Researcher: The site on this target features a tyrosine on a loop near the chain's end. The protein is a RelE/ParE family toxin from a type II toxin-antitoxin system of the Parcubacteria group.

The target sequence is MIHYSIHFTKRSEDDAVRLDSSILKRISVAIETKLSVDPVRFGKPLGYSLRYVRTLRIGDWRVLYQISRTTVIILTIRHRREGYGDLS

The starting minibinder, with 72 residues, is MTKEEVEAVIEELARRARREARRARSKRKKKRAEVLRLYISSFRGQVKEPNPDPETIRMYIKDIKAEFKALA

The predicted pose of the binder on its target:
Amino acid sequence: MIHYSIHFTKRSEDDAVRLDSSILKRISVAIETKLSVDPVRFGKPLGYSLRYVRTLRIGDWRVLYQISRTTVIILTIRHRREGYGDLS
Amino acid sequence: MTKEEVEAVIEELARRARREARRARSKRKKKRAEVLRLYISSFRGQVKEPNPDPETIRMYIKDIKAEFKALA
Repeated sequence: MIHYSIHFTKRSEDDAVRLDSSILKRISVAIETKLSVDPVRFGKPLGYSLRYVRTLRIGDWRVLYQISRTTVIILTIRHRREGYGDLS
Repeated sequence: MTKEEVEAVIEELARRARREARRARSKRKKKRAEVLRLYISSFRGQVKEPNPDPETIRMYIKDIKAEFKALA
């Protein structure tokens, strides 16, 4: 079984700091139990023609990520009503 | 292409996507353009890796061009 390393971008670290601690724990558990194990199975492509960005739903939250070799790079963590705003 | 040339291309693509997000008249097109900005940011991250895969670079550019066509 392939185990994926998890890497948080500066943006996703900033997003995580702003979360309530109980929500952050739920998201962290989901990343560890789903994305580190099988990021293709547990998430889905974001859509359109954007093959390399995927999303994982955890309740009302979305984790956007990409898969690079054996690393899952967490790009942003958004509430579903916030959309996918500025990532720079 | 050199790394510097790829990075210049990425910056131009990012500039174009910001323009599309500003000029979009519908929520759907505005959201799609903002998603494209996310995708270009992820592309920038891939290029910063020590040995970026040329095939991955080519596929990113292909995907981004297709999105600009859809936004036109």

Modeller: That tyrosine is the target's Tyr84. All structures and binding effects here are computed and would need confirming by experiment.

Researcher: Does Arg37→Gln + Ser41→Tyr + Gln46→Phe, in the binder's second helix, reduce binding to the target?

Modeller: No, it increases predicted binding. The starting design has no reliable placement, whereas this mutant docks with Tyr41 against target Leu75 and Leu87. Gln37 only grazes target Gly85 and Asp86, and Phe46 brushes target Gln66. An aromatic ring plausibly suits those leucines, but the credit cannot be divided. All three carry into the running best.

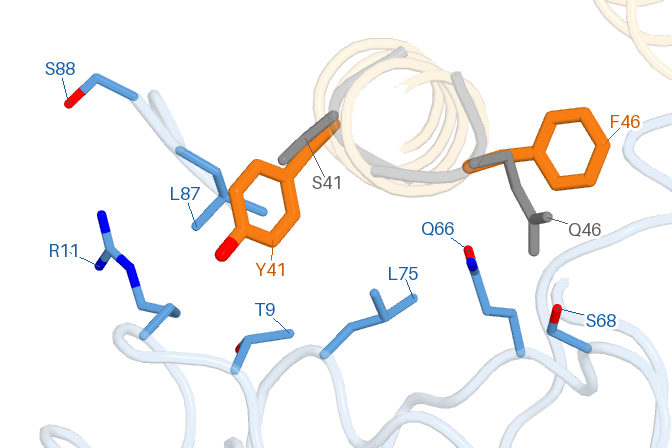
Ser41→Tyr and Gln46→Phe near target Gln66, Leu75 and Leu87, with old side chains gray, new ones orange and target residues blue. In every panel, a dashed line is a polar contact in that particular model; the text follows the consensus of the predictions, so the two can differ.

Researcher: Is Tyr39→Met + Tyr60→Trp likely to make the binder stickier?

Modeller: No, likely far less sticky, with no dependable pose. Tyr39, in the second helix, normally rests on the target loop at Leu50, Tyr52 and Val53 and hydrogen-bonds to its backbone. Tyr60, in the third helix, also meets target Tyr52. Methionine lacks the hydroxyl and tryptophan needs more room, so either could be responsible.

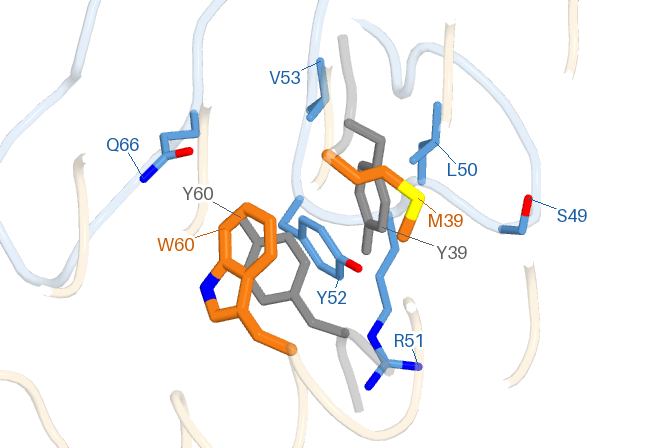
Tyr39→Met and Tyr60→Trp beside target Leu50, Arg51, Tyr52 and Val53.

Researcher: Tell me whether Ser42→Gly leaves binding better or worse than the running best.

Modeller: Worse, by prediction, and the placement becomes uncertain. Ser42 hydrogen-bonds to target Gln66 and lies against target Leu75. Glycine has no side chain for either job and may loosen the second helix.

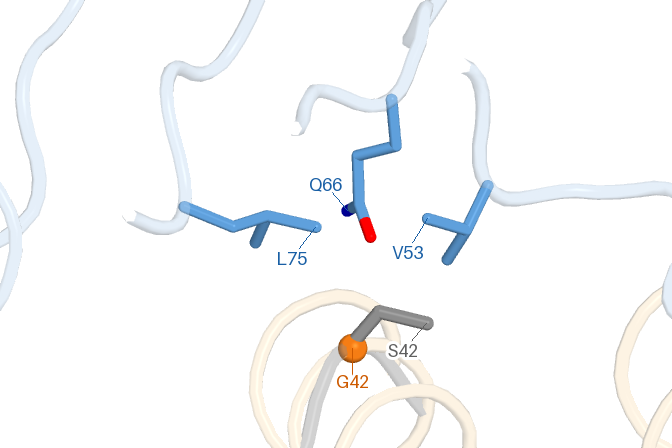
Ser42→Gly near target Val53, Gln66 and Leu75.

Researcher: What is your best estimate of whether Glu34→Asp + Met59→Asn strengthens, weakens or preserves binding?

Modeller: Strengthens it greatly, by this estimate. In the second helix, Asp34 touches target Tyr84 as glutamate does. In the third, Asn59 keeps methionine's contacts with target Arg51 and Tyr52 and adds a hydrogen bond to Tyr52. Binder Leu38 gains target Val53, while Ser42 loses its hydrogen bond. The shorter side chains may allow a closer fit, though neither is tested alone here. Both join the running best.

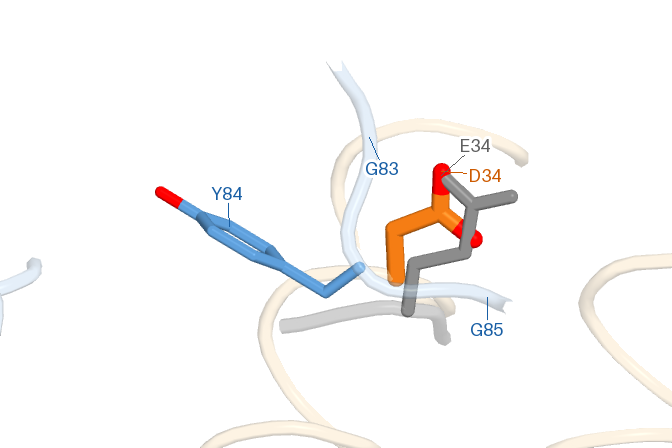
Glu34→Asp beside target Gly83, Tyr84 and Gly85.

Researcher: Say what Arg32→Leu + Leu38→Pro + Asn51→Gly does to the interaction.

Modeller: It loosens the predicted interaction sharply, leaving no trustworthy pose. In the running best, Arg32 leans on target Tyr48, and the binder's loop residue Asn51 skims target Arg69. Leu38 nestles among target Leu46, Val53, Leu64, Tyr84 and Leu87. A helix-breaking proline in that hydrophobic patch is the obvious suspect, but it is not isolated.

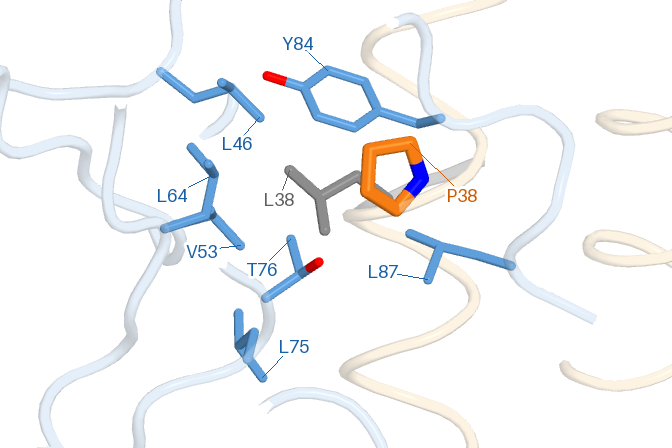
Leu38→Pro among target Leu46, Val53, Leu64, Tyr84 and Leu87.

Researcher: Does the Arg18→Lys + Arg32→Leu + Asp63→Glu mutant outperform the running best?

Modeller: No, it is predicted to underperform badly. Position 18, in the first helix, loses its faint touch on target Ser88, while Leu32 still meets target Tyr48. Glu63, in the third helix, keeps the salt bridge to target Arg51 and adds a backbone hydrogen bond and packing on target Leu50. Binder Leu38 slips off target Leu46 and Val53. These mixed changes do not clearly explain so large a drop.

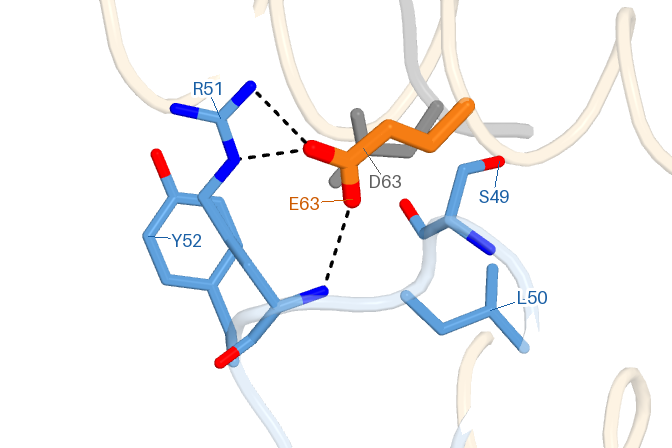
Asp63→Glu beside target Ser49, Leu50, Arg51 and Tyr52.

Researcher: Does Leu38→Ala reduce binding?

Modeller: Yes, it reduces predicted binding. Alanine gives up leucine's contacts and touches only target Leu75. The binder shifts, with Arg32 moving from target Tyr48 to Tyr84 and Asp34 from target Tyr84 to Arg11. A methyl group is probably too small to anchor the helix here.

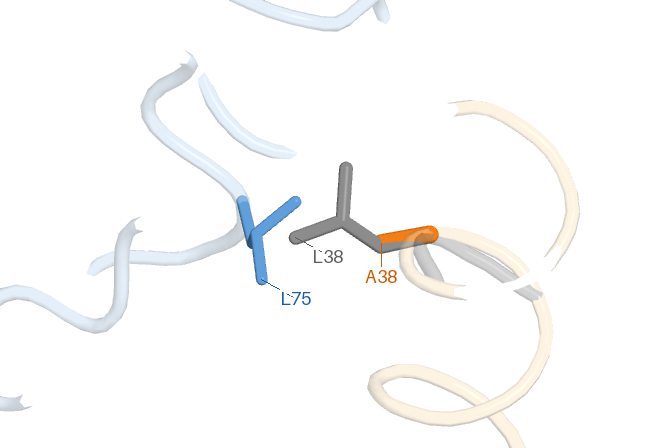
Leu38→Ala near target Leu75.

Researcher: Is Leu38→Phe likely to make the binder stickier?

Modeller: No, likely much less sticky. The ring leaves target Leu46, keeps leucine's other partners and reaches target Leu75 and Thr76, but binder Tyr41 loses target Leu87. With alanine also unfavorable, I infer that the patch selects for leucine's size and shape.

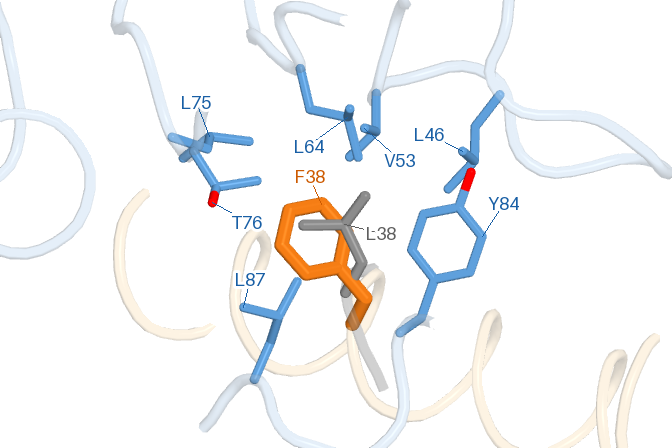
Leu38→Phe among target Val53, Leu64, Leu75, Thr76, Tyr84 and Leu87.

Researcher: Is binding better or worse with Tyr41→Thr?

Modeller: Worse, in the prediction. Tyr41 hydrogen-bonds to target Thr9 and lies across target Arg11, Leu75 and Leu87, while threonine makes no lasting contact. The pose moves, and binder Asp34 leaves target Tyr84. Threonine has a hydroxyl too, but presumably lacks the reach and the flat surface.

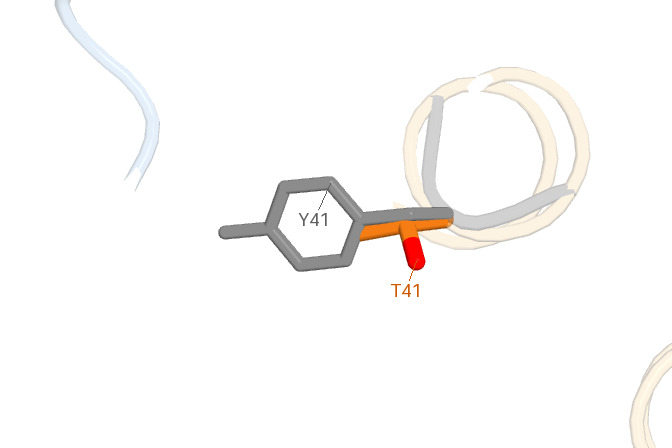
Close-up of the binder's Tyr41→Thr substitution.

Researcher: Would you estimate that Asn59→His strengthens, weakens or preserves binding?

Modeller: Weakens it greatly, by this estimate. Histidine keeps the contacts with target Arg51 and Tyr52, including the hydrogen bond, so nothing local explains the result. Farther away, binder Tyr41 loses its bond to target Thr9. Perhaps the larger ring nudges the whole binder.

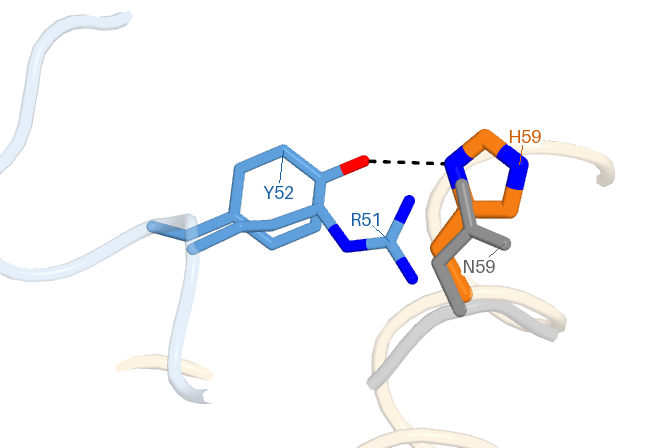
Asn59→His beside target Arg51 and Tyr52.

Researcher: What does Asp34→Glu + Tyr41→Leu do to the interaction?

Modeller: It loosens it substantially in the model. Glu34 no longer holds target Tyr84, and Leu41 merely brushes target Arg11, losing tyrosine's hydrogen bond and leucine contacts. Binder Val35 and Leu38 also shed contacts. Hydrophobicity alone may be insufficient at position 41, although the reversion at 34 could contribute.

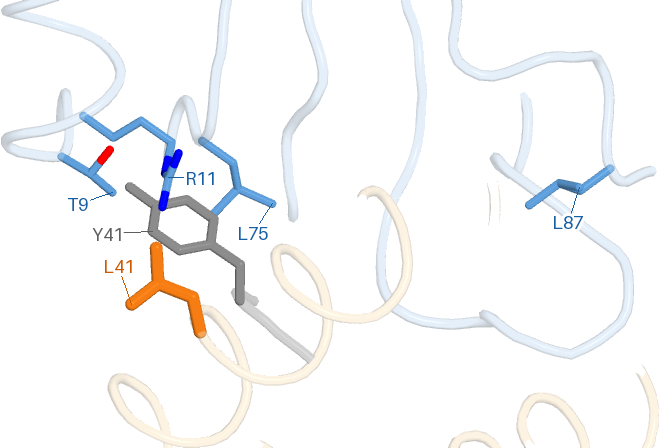
Tyr41→Leu near target Thr9, Arg11, Leu75 and Leu87.

Researcher: Does the Arg18→Ser + Glu49→Asp + Tyr60→Phe mutant outperform the running best?

Modeller: No, it falls far behind in predicted binding and finds no convincing placement. Glu49, in a binder loop, normally hydrogen-bonds to target Ser68, which aspartate may be too short to reach. Tyr60 loses its hydroxyl beside target Tyr52, and Arg18 had only a marginal contact. The individual effects cannot be separated.

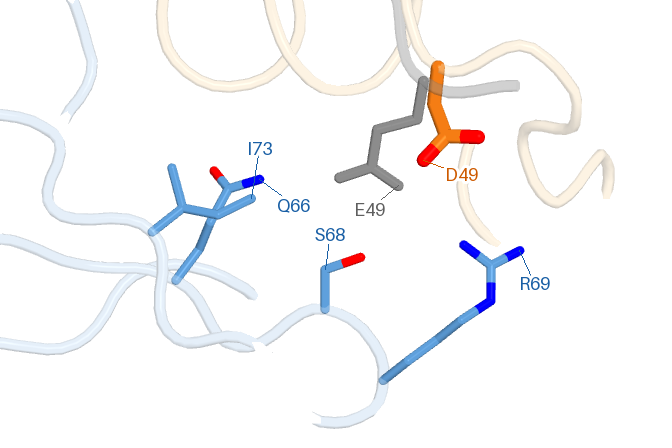
Glu49→Asp near target Gln66, Ser68, Arg69 and Ile73.

Researcher: Does Val35→Asp reduce binding?

Modeller: No, it increases predicted binding. Valine, in the second helix, touches target Leu46 and Tyr48. Aspartate keeps Leu46 and trades Tyr48 for a hydrogen bond to target Tyr84, whose hydroxyl is a natural partner for a carboxylate. That bond probably helps. Binder Leu38 exchanges target Leu46 and Val53 for Thr76, and Asp63 gains target Ser49. Asp35 enters the running best.

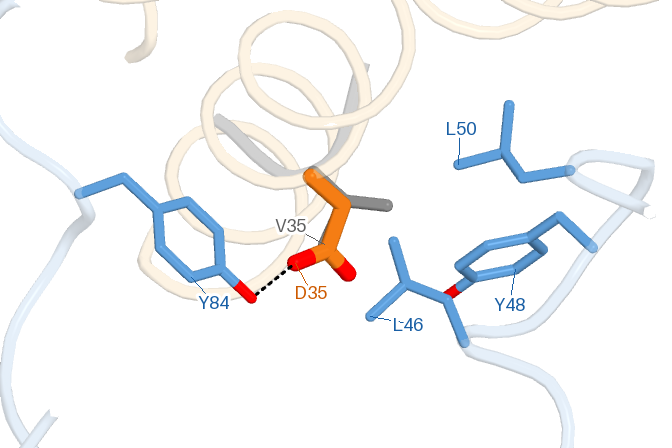
Val35→Asp among target Leu46, Tyr48, Leu50 and Tyr84.

Researcher: Is Glu49→His + Asn59→Tyr + Tyr60→Ile likely to make the binder stickier?

Modeller: No, likely far less sticky, and the pose is unresolved. The mutant replaces the hydrogen-bond partner of target Ser68 and two residues facing target Tyr52. Crowding at position 59 would fit the histidine result, but any of the three could be at fault.

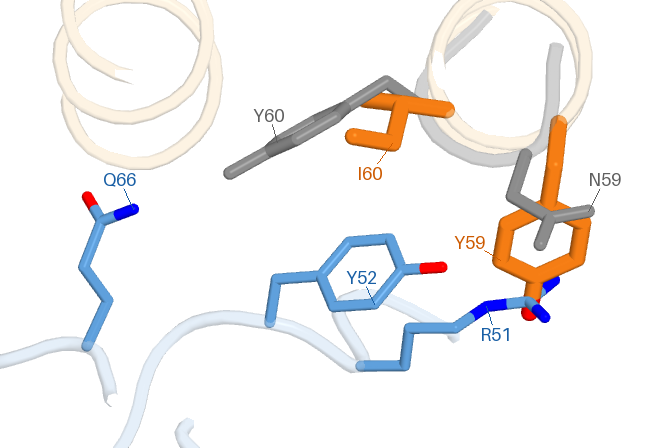
Asn59→Tyr and Tyr60→Ile near target Arg51, Tyr52 and Gln66.

Researcher: Tell me whether Leu36→Ala + Arg44→Lys leaves binding better or worse.

Modeller: Neither; predicted binding looks about equal. In the second helix, Leu36 only grazes target Leu50, while Arg44 hydrogen-bonds to the backbone of target Leu87 and touches Ser88. Neither replacement holds a contact, but binder Ser42 regains its bond to target Gln66. The lost contacts may be peripheral or compensated. The running best stays unchanged.

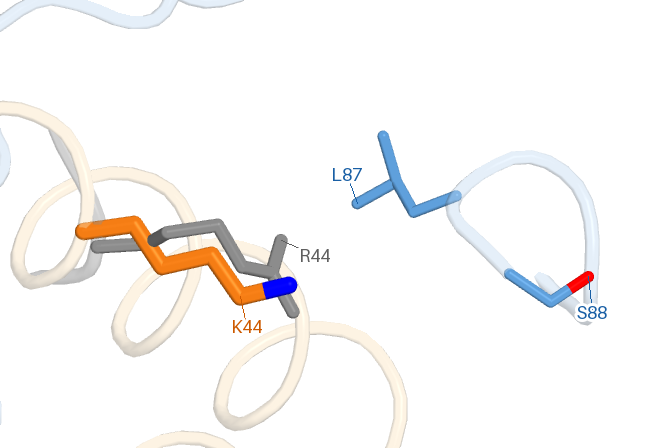
Arg44→Lys near target Leu87 and Ser88.

Researcher: What is your estimate for Tyr41→Asp + Asn59→Met?

Modeller: It weakens binding greatly, by this estimate. Asp41 just skims target Arg11, so opposite charge apparently cannot replace tyrosine's packing and hydrogen bond. Met59 still touches target Arg51 and Tyr52 but loses the hydrogen bond. Both losses could matter.

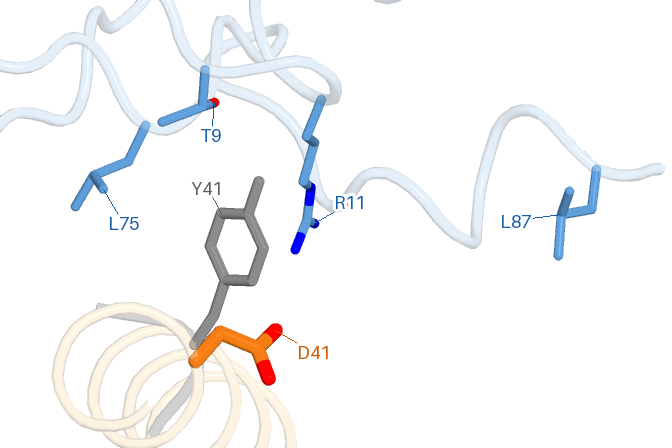
Tyr41→Asp near target Thr9, Arg11, Leu75 and Leu87.

Researcher: Which design comes out best overall?

Modeller: The one carrying Glu34→Asp + Val35→Asp + Arg37→Gln + Ser41→Tyr + Gln46→Phe + Met59→Asn. It has a confidently modelled interface and is predicted to bind far better than the start.

Its sequence is MTKEEVEAVIEELARRARREARRARSKRKKKRADDLQLYIYSFRGFVKEPNPDPETIRNYIKDIKAEFKALA

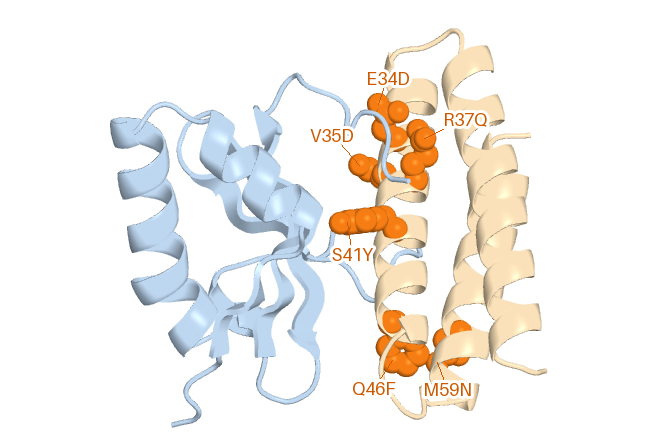
The whole final complex, with the target pale blue, the binder pale orange and side chains that differ from the start as orange spheres.

Researcher: What does this target want from a binder?

Modeller: The predictions favor a second helix with a medium-sized aliphatic side chain, Leu38, against target Leu64, Leu75, Thr76, Tyr84 and Leu87. Beside it they favor Tyr41, which combines a ring for packing with a hydroxyl for target Thr9, and serine over glycine at 42. Target Tyr84 suits short acidic neighbors, with the clearest evidence for Asp35.

At the target loop from Ser49 to Val53, they favor compact, polar Asn59. Binder Tyr39, Tyr60 and the salt-bridging Asp63 also hold that loop, and Glu49 reaches target Ser68, though these four are only ever changed in combination.

They argue against shrinking or enlarging Leu38, removing the ring at 41, placing bulky residues at 59, and putting glycine or proline on the helix's binding face. Extra contacts alone do not ensure better predicted binding when the rest of the interface has to adjust.